# Swapping side chains in a minibinder against a bacterial biotin/lipoyl-binding protein

The starting design was a 68-residue minibinder whose two helices lay across the strands of a bacterial biotin/lipoyl-binding protein.

Target sequence: MKRCFQIGDATVCASFQRRSPTEVEIAIGDDATTFRVAQSGQRVSLRTSERNYTAVSAREKDKAYVWLDGYVYELTELEESTEGHTVHGDADVIRAPMPGIVIKIDTRPGEFVAKDQIVAVLEAMKMEHNLRAPRAGTIEAVHVSNGQTVSADTPLVQLKKP

Starting binder: NDLEELLKELAFFLLEYRAIIKKLKESGASEDEIKKVERIFEAKMIYMLQKLLEEEERREEEEKKKKQ

This is the structural model for those sequences.
Amino acid sequence: MKRCFQIGDATVCASFQRRSPTEVEIAIGDDATTFRVAQSGQRVSLRTSERNYTAVSAREKDKAYVWLDGYVYELTELEESTEGHTVHGDADVIRAPMPGIVIKIDTRPGEFVAKDQIVAVLEAMKMEHNLRAPRAGTIEAVHVSNGQTVSADTPLVQLKKP
Amino acid sequence: NDLEELLKELAFFLLEYRAIIKKLKESGASEDEIKKVERIFEAKMIYMLQKLLEEEERREEEEKKKKQ
Repeated sequence: MKRCFQIGDATVCASFQRRSPTEVEIAIGDDATTFRVAQSGQRVSLRTSERNYTAVSAREKDKAYVWLDGYVYELTELEESTEGHTVHGDADVIRAPMPGIVIKIDTRPGEFVAKDQIVAVLEAMKMEHNLRAPRAGTIEAVHVSNGQTVSADTPLVQLKKP
Repeated sequence: NDLEELLKELAFFLLEYRAIIKKLKESGASEDEIKKVERIFEAKMIYMLQKLLEEEERREEEEKKKKQ
């Protein structure tokens, strides 16, 4: 499978190809990383052009644990543990995942949004990042304006509590 | 579909990761600070890759059932 995405002015192509019963090849970008990934139970083996990794991953409902290079990393719920820093697990708040500039925010208080609906677009490192609603809900507040520079974890959009 | 969305999320994650590391190096961050950030992102990357593998397996099982 191959899919191309428009990110800012760039087109980024990614591919996913099963190579064997145990190994998948993933390629991202023209000059970017190719991964050969194999999984057996909870063990994940990853080969790149620069390094080979062996990890063990286990999940409980709100947490994932990754053992890598002799360390255990706790990732708390995808929304709380995204990008490896702790964000208070509030599915009601859409936060900036990194420093950047808000280039589009079209939602307004009182609007209904669906799960995964794009509610803000952030420009970071010359790329556009779509920020999506983590659940369906009604917008309670919009904390930022178009053109505003934000830091990581800056709250952008607040959903009303369910 | 879920597999294509996970692949898109992985692509965005890797581009973000590279951009963040580049900024840290340009800002004069220490080698230790950079390694700490790298290890956290590598753990997240492995988790995202595991999710991709699991979704591909689920999709293949569903496709087999549809052909029955």

On the first helix, binder L3, L7, L10, A11, L14 and L15 covered a hydrophobic stretch of the target that included M1, I7, A14, F16 and I28. On the second, binder I46, Y47, L49 and L53 met target V44, L75, L46 and V24, respectively. Binder glutamates formed salt bridges with target R3, R18, R51 and R59.

All structures and changes in binding described here were computed, not measured.

## Trial 1: E33N/I40F/L52M

For this binder, E33N/I40F/L52M was predicted to help binding. Binder I40, on the second helix, had only grazed the target, whereas F40 nestled among target Y73, L75, M98, P99 and A152. Binder N33 picked up target M125, and binder M52 reached target I26 as well as F16. An aromatic ring plausibly filled the hydrophobic space better, although no swap was tested alone. All three were carried forward.

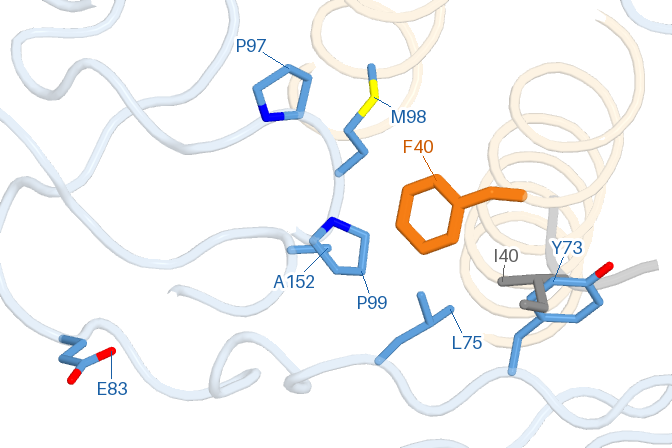
I40F among target Y73, L75, M98, P99 and A152, with the old side chain gray, the new one orange and target residues blue. Throughout, dashed lines are the polar contacts of just the one model drawn; the text counts only contacts that most of the models share.

## Trial 2: F40L/E56K

With F40L/E56K in place, predicted binding was weaker than for the best design so far. The pose shifted, and binder L40 touched target H129 instead of the cluster that had surrounded the ring. Binder K56 stayed against target F16 but could not keep the salt bridge to target R18. Either loss could have mattered, and both swaps were discarded.

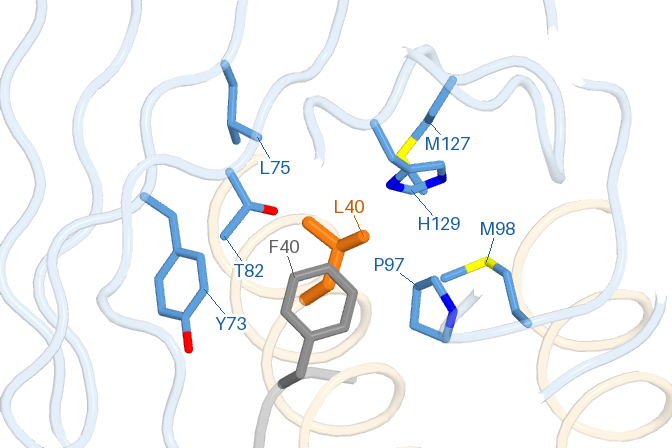
F40L with target Y73, L75, M98 and H129.

## Trial 3: E9D/A11D/L14P

For the E9D/A11D/L14P variant, predicted binding deteriorated sharply, and no reliable pose emerged. Binder E9 had touched target H88, while binder A11 and L14 had rested on target I28. Aspartate is costly to bury against a hydrophobic surface, and proline interrupts a helix's backbone hydrogen bonds, so either could have undermined the first helix. None of the swaps was kept.

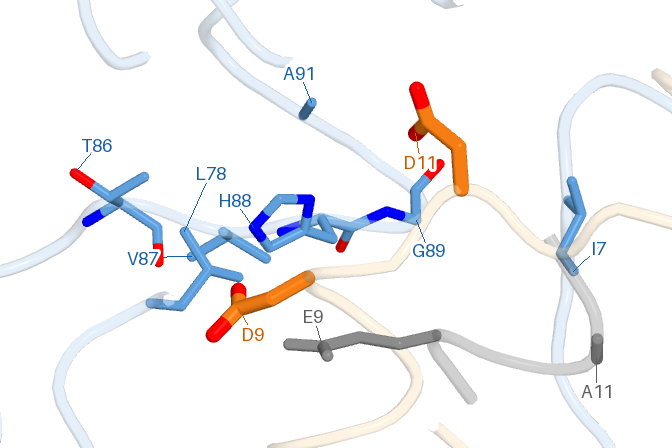
E9D and A11D laid onto the earlier pose, near target I7, L78, H88 and G89.

## Trial 4: N1P

Once N1P was made, the binder was expected to grip about as tightly as the best design so far. Binder N1, in the loop before the first helix, had merely brushed target M1, and proline made no lasting contact. There was apparently little to lose here, and asparagine stayed.

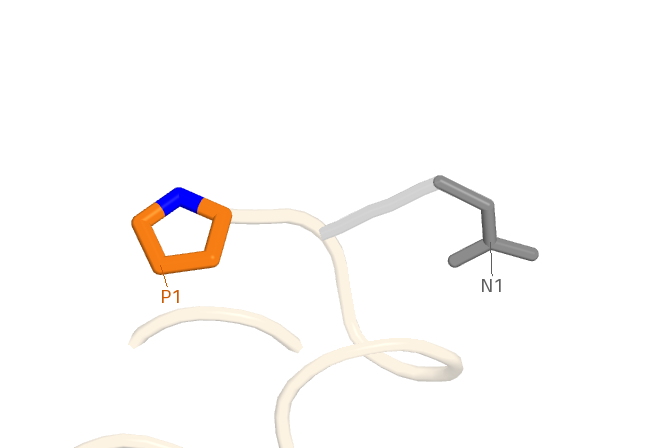
N1P, with the old binder laid onto the new pose and no target residue close enough to draw.

## Trial 5: F12E

F12E was predicted to be binding-neutral for this binder. Glutamate leaned on target I7 just as the first helix's phenylalanine had, perhaps through its methylene groups. Further along, binder I20 and L24 exchanged earlier partners for target F112. The ring seemed dispensable, but the swap was not adopted.

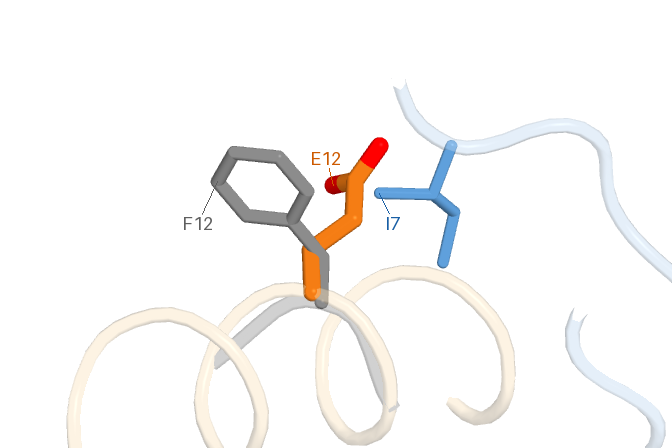
F12E beside target I7, with the old binder laid onto the new pose.

## Trial 6: K8E/K23Y

With K8E/K23Y in place, modelled binding was about the same as for the best design so far, despite a shifted pose. Binder position 8 touched target F5 with either charge, suggesting that the carbon stem made the contact. Binder Y23 removed a positive charge near target R132 but found no steady partner. Neither swap was retained.

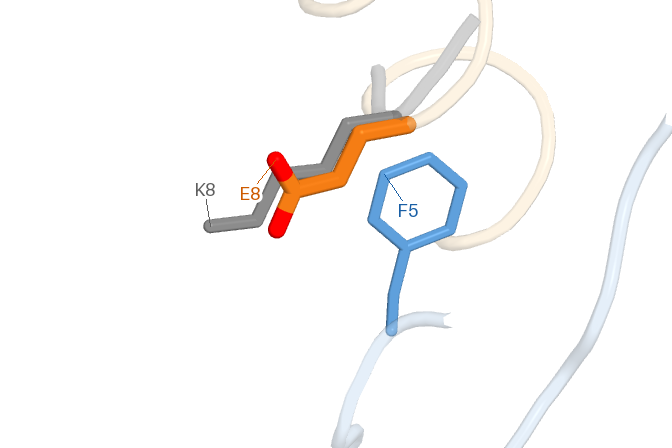
K8E beside target F5, with the old binder laid onto the new pose.

## Trial 7: L3S/E4R/L7T

For the L3S/E4R/L7T variant, computed binding fell steeply, and the binder could not be placed with confidence. Binder L3 and L7 had together covered target M1, F5, A14, S15 and F16, while binder E4 had paired with target R3. Smaller polar side chains and a reversed charge probably stripped this end of the first helix of both packing and attraction. The set was dropped.

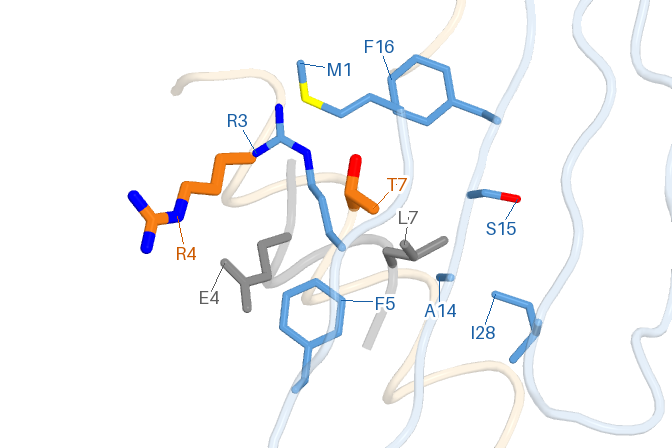
L7T and E4R with target M1, R3, F5, A14 and F16.

## Trial 8: K8E/E54K

Once K8E/E54K was made, the predicted grip was about as tight as that of the best design so far. Binder E8 again rested on target F5. On the second helix, K54 gave up the salt bridge to target R59 without finding a replacement, which suggested that this pairing contributed little. The design stayed as it was.

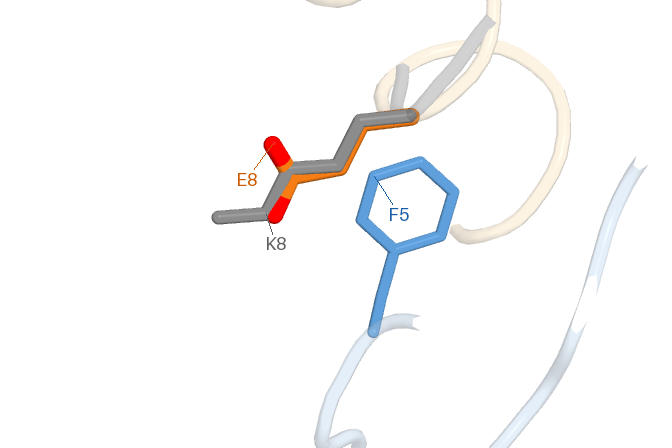
K8E next to target F5, with the earlier binder overlaid on the new pose.

## Trial 9: L7D/K8M

For this binder, L7D/K8M was predicted to hinder binding severely, leaving no trustworthy pose. Binder L7 had sat among target M1, F5, A14 and S15, with binder K8 alongside on target F5. Putting a carboxylate into that mostly nonpolar patch was the likelier cause, though methionine's part was not isolated. Both swaps were rejected.

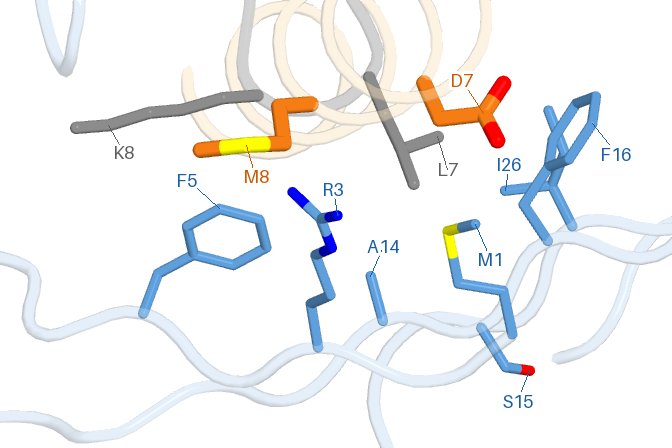
L7D and K8M with target M1, F5, A14, S15 and F16.

## Trial 10: L10Y

With L10Y in place, predicted binding was stronger than for the best design so far. Binder L10 had touched target I28, and tyrosine spanned both I26 and I28. The pose shifted, bringing binder L7 onto target F16 while binder L14 left target F35. The broad ring may have covered the strand better or helped reseat the first helix. As the only swap, L10Y could take the credit, and it was carried forward.

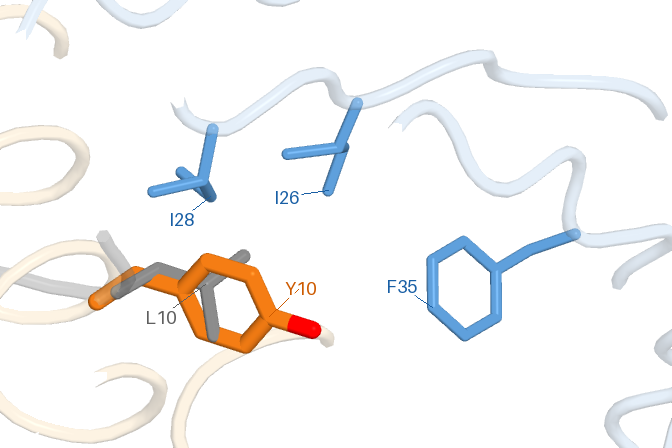
L10Y with target I26, I28 and F35, the old binder laid onto the new pose.

## Trial 11: Y10L/L14Q/R39E

For the Y10L/L14Q/R39E variant, binding was predicted to deteriorate. In a shifted pose, binder L10 touched both target I26 and I28, and binder Q14 put a polar side chain against target I28 and T33. On the second helix, R39 had rested on target Y71, whereas glutamate sat near the like-charged target D69. The lost ring, added polarity and repulsion could each have contributed, and none of the swaps was kept.

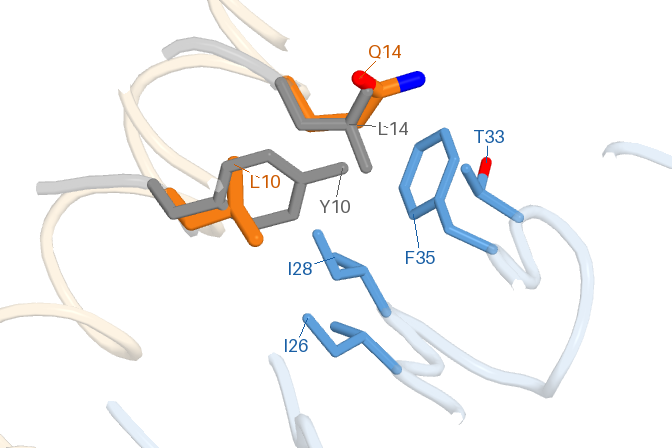
Y10L and L14Q with target I26, I28, T33 and F35, the old binder laid onto the new pose.

## Trial 12: L24N/E42D

Once L24N/E42D was made, the binder was expected to hold on about as tightly as the best design so far. Binder N24 lost leucine's contact with target F112. On the second helix, the shorter D42 preserved the salt bridge to target R51 and hydrogen-bonded to target Y53, so either acid seemed able to serve. The pair was not carried forward.

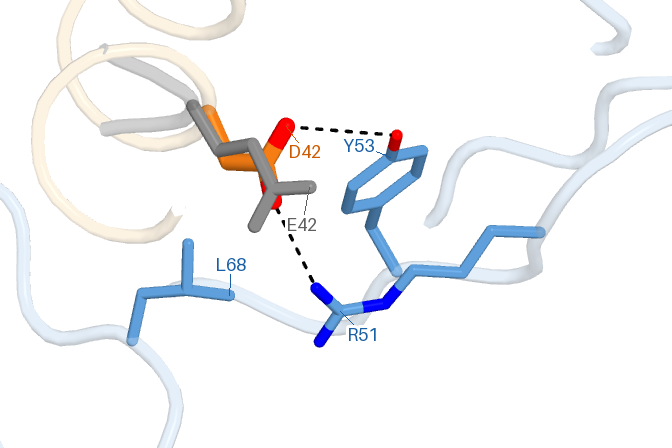
E42D with target R51, Y53 and L68.

## Trial 13: L7H/A11S

For this binder, L7H/A11S was computed to hinder binding. Binder H7 kept target A14 and F16 and gained F5, but lost M1 and S15. Binder position 11 moved from target I28 to V12, and in the shifted pose binder E4 lost its salt bridge to target R3. Added polarity again appeared to suit this face poorly, and both swaps were set aside.

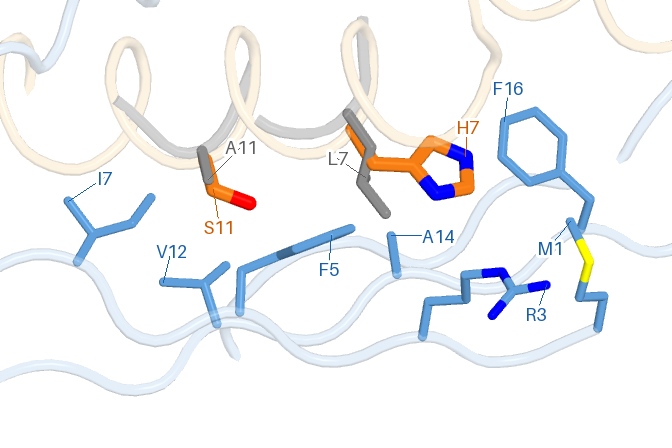
L7H and A11S with target M1, F5, V12, A14 and F16, the old binder laid onto the new pose.

## Trial 14: I20T/K67N

With I20T/K67N in place, predicted binding roughly matched the best design so far. Binder T20 touched target F112 as isoleucine had, perhaps because threonine retains a branched shape and a methyl group. Binder position 67, at the end of the second helix, had no stable contact in either form. Neither swap was adopted.

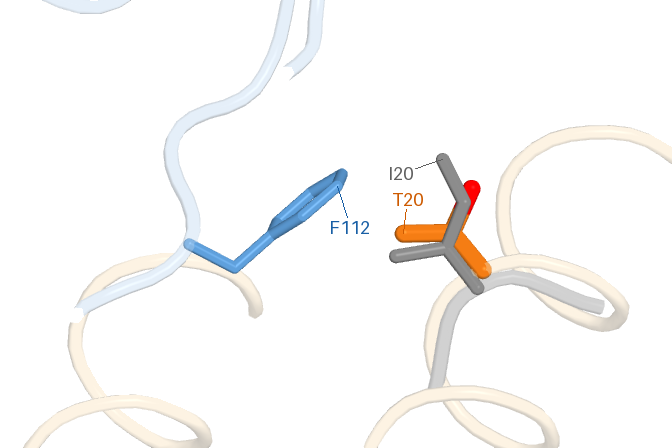
I20T beside target F112.

## Trial 15: K8M/Y10H

For the K8M/Y10H variant, modelled binding worsened greatly. Binder M8 still touched target F5, while binder H10 kept target I26 but lost I28. Binder F40 also slipped off target Y73. A smaller, more polar ring may have covered the isoleucines poorly, but these modest changes did not explain so large a drop, and methionine could not be cleared. Both swaps were discarded.

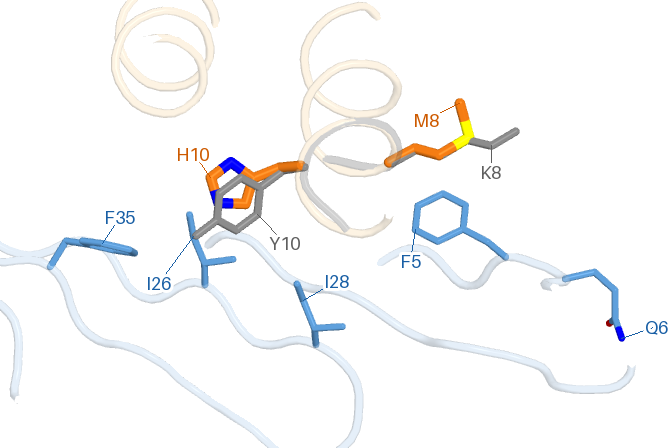
Y10H and K8M with target F5, Q6, I26, I28 and F35.

## Trial 16: K23E/Q50L

Once K23E/Q50L was made, the binder was predicted to grip more tightly than the best design so far. Binder K23 had lacked a steady partner, whereas E23 formed a salt bridge with target R132 and a hydrogen bond with target N130. On the second helix, L50 gave up glutamine's hydrogen bond to target S57 and lay against target Q39 and V44. Charge pairing and nonpolar packing were both plausible gains, but could not be separated. Both swaps were kept.

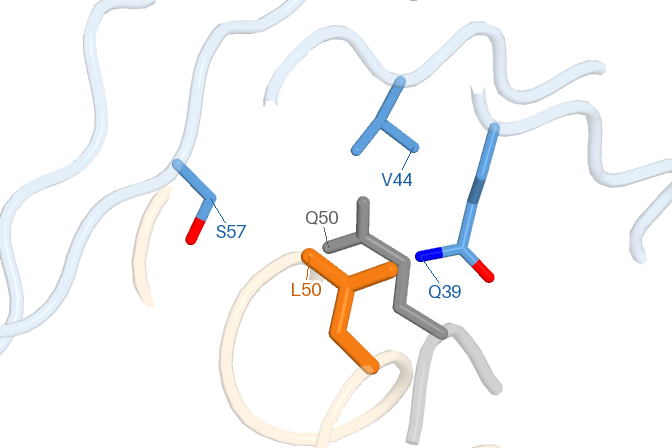
Q50L with target Q39, V44 and S57.

## Trial 17: Y47W/E56I

For this binder, Y47W/E56I was predicted to hinder binding. Binder W47 reached target S57, R59 and V66 and still hydrogen-bonded to target E77, but lost tyrosine's bond to the backbone of target L78. Binder I56 stayed on target F16 and lost the salt bridge to target R18, although binder E60 took one up. The extra bulk may not have repaid the lost polar contacts, and neither swap was retained.

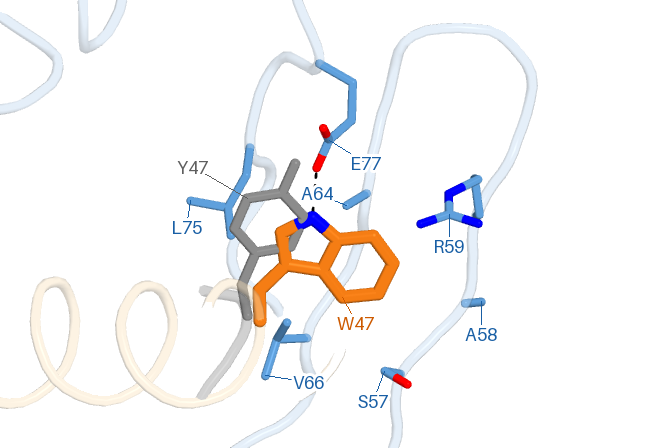
Y47W with target S57, R59, A64, V66, L75 and E77.

## The final design

The overall best design came from trial 16 and carried L10Y/K23E/E33N/I40F/Q50L/L52M. It was predicted to bind far better than the start, with a confidently modelled interface.

Final binder: NDLEELLKEYAFFLLEYRAIIKELKESGASEDNIKKVERFFEAKMIYMLLKMLEEEERREEEEKKKKQ

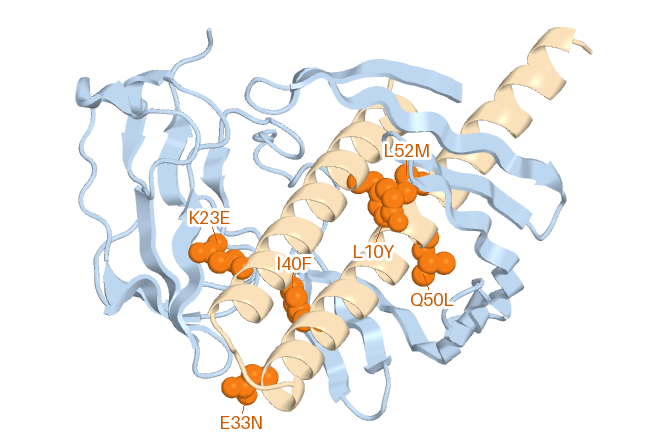
The final complex, with the target pale blue, the binder pale orange and side chains that differ from the start as orange spheres.

## What this target wants from a binder

On the first helix, the predictions favored a hydrophobic face: leucines at binder positions 3, 7 and 14, alanine at 11, and tyrosine at 10 over target I26 and I28. On the second, they favored designs with phenylalanine at 40 among target Y73, L75, M98 and P99, a hydrogen-bonding tyrosine at 47, and nonpolar side chains at 50 and 52. Of these preferences, only tyrosine at 10 was isolated by a single swap.

Around that core, the favored designs placed acids at binder positions 4, 23, 42 and 56, opposite target R3, R132, R51 and R18. Not every contact seemed necessary, since binder positions 12, 20, 24 and 54 tolerated the swaps tried.

The predictions argued against charged or small polar residues on the first helix's hydrophobic face, histidine at 7 or 10, proline within the helix, and charge reversals at 4, 39 or 56. Methionine at binder position 8 also remained suspect. Each of these warnings came from swaps made in combination, so the firmest lesson was the recurring one: keep the target's hydrophobic strands covered with nonpolar surface.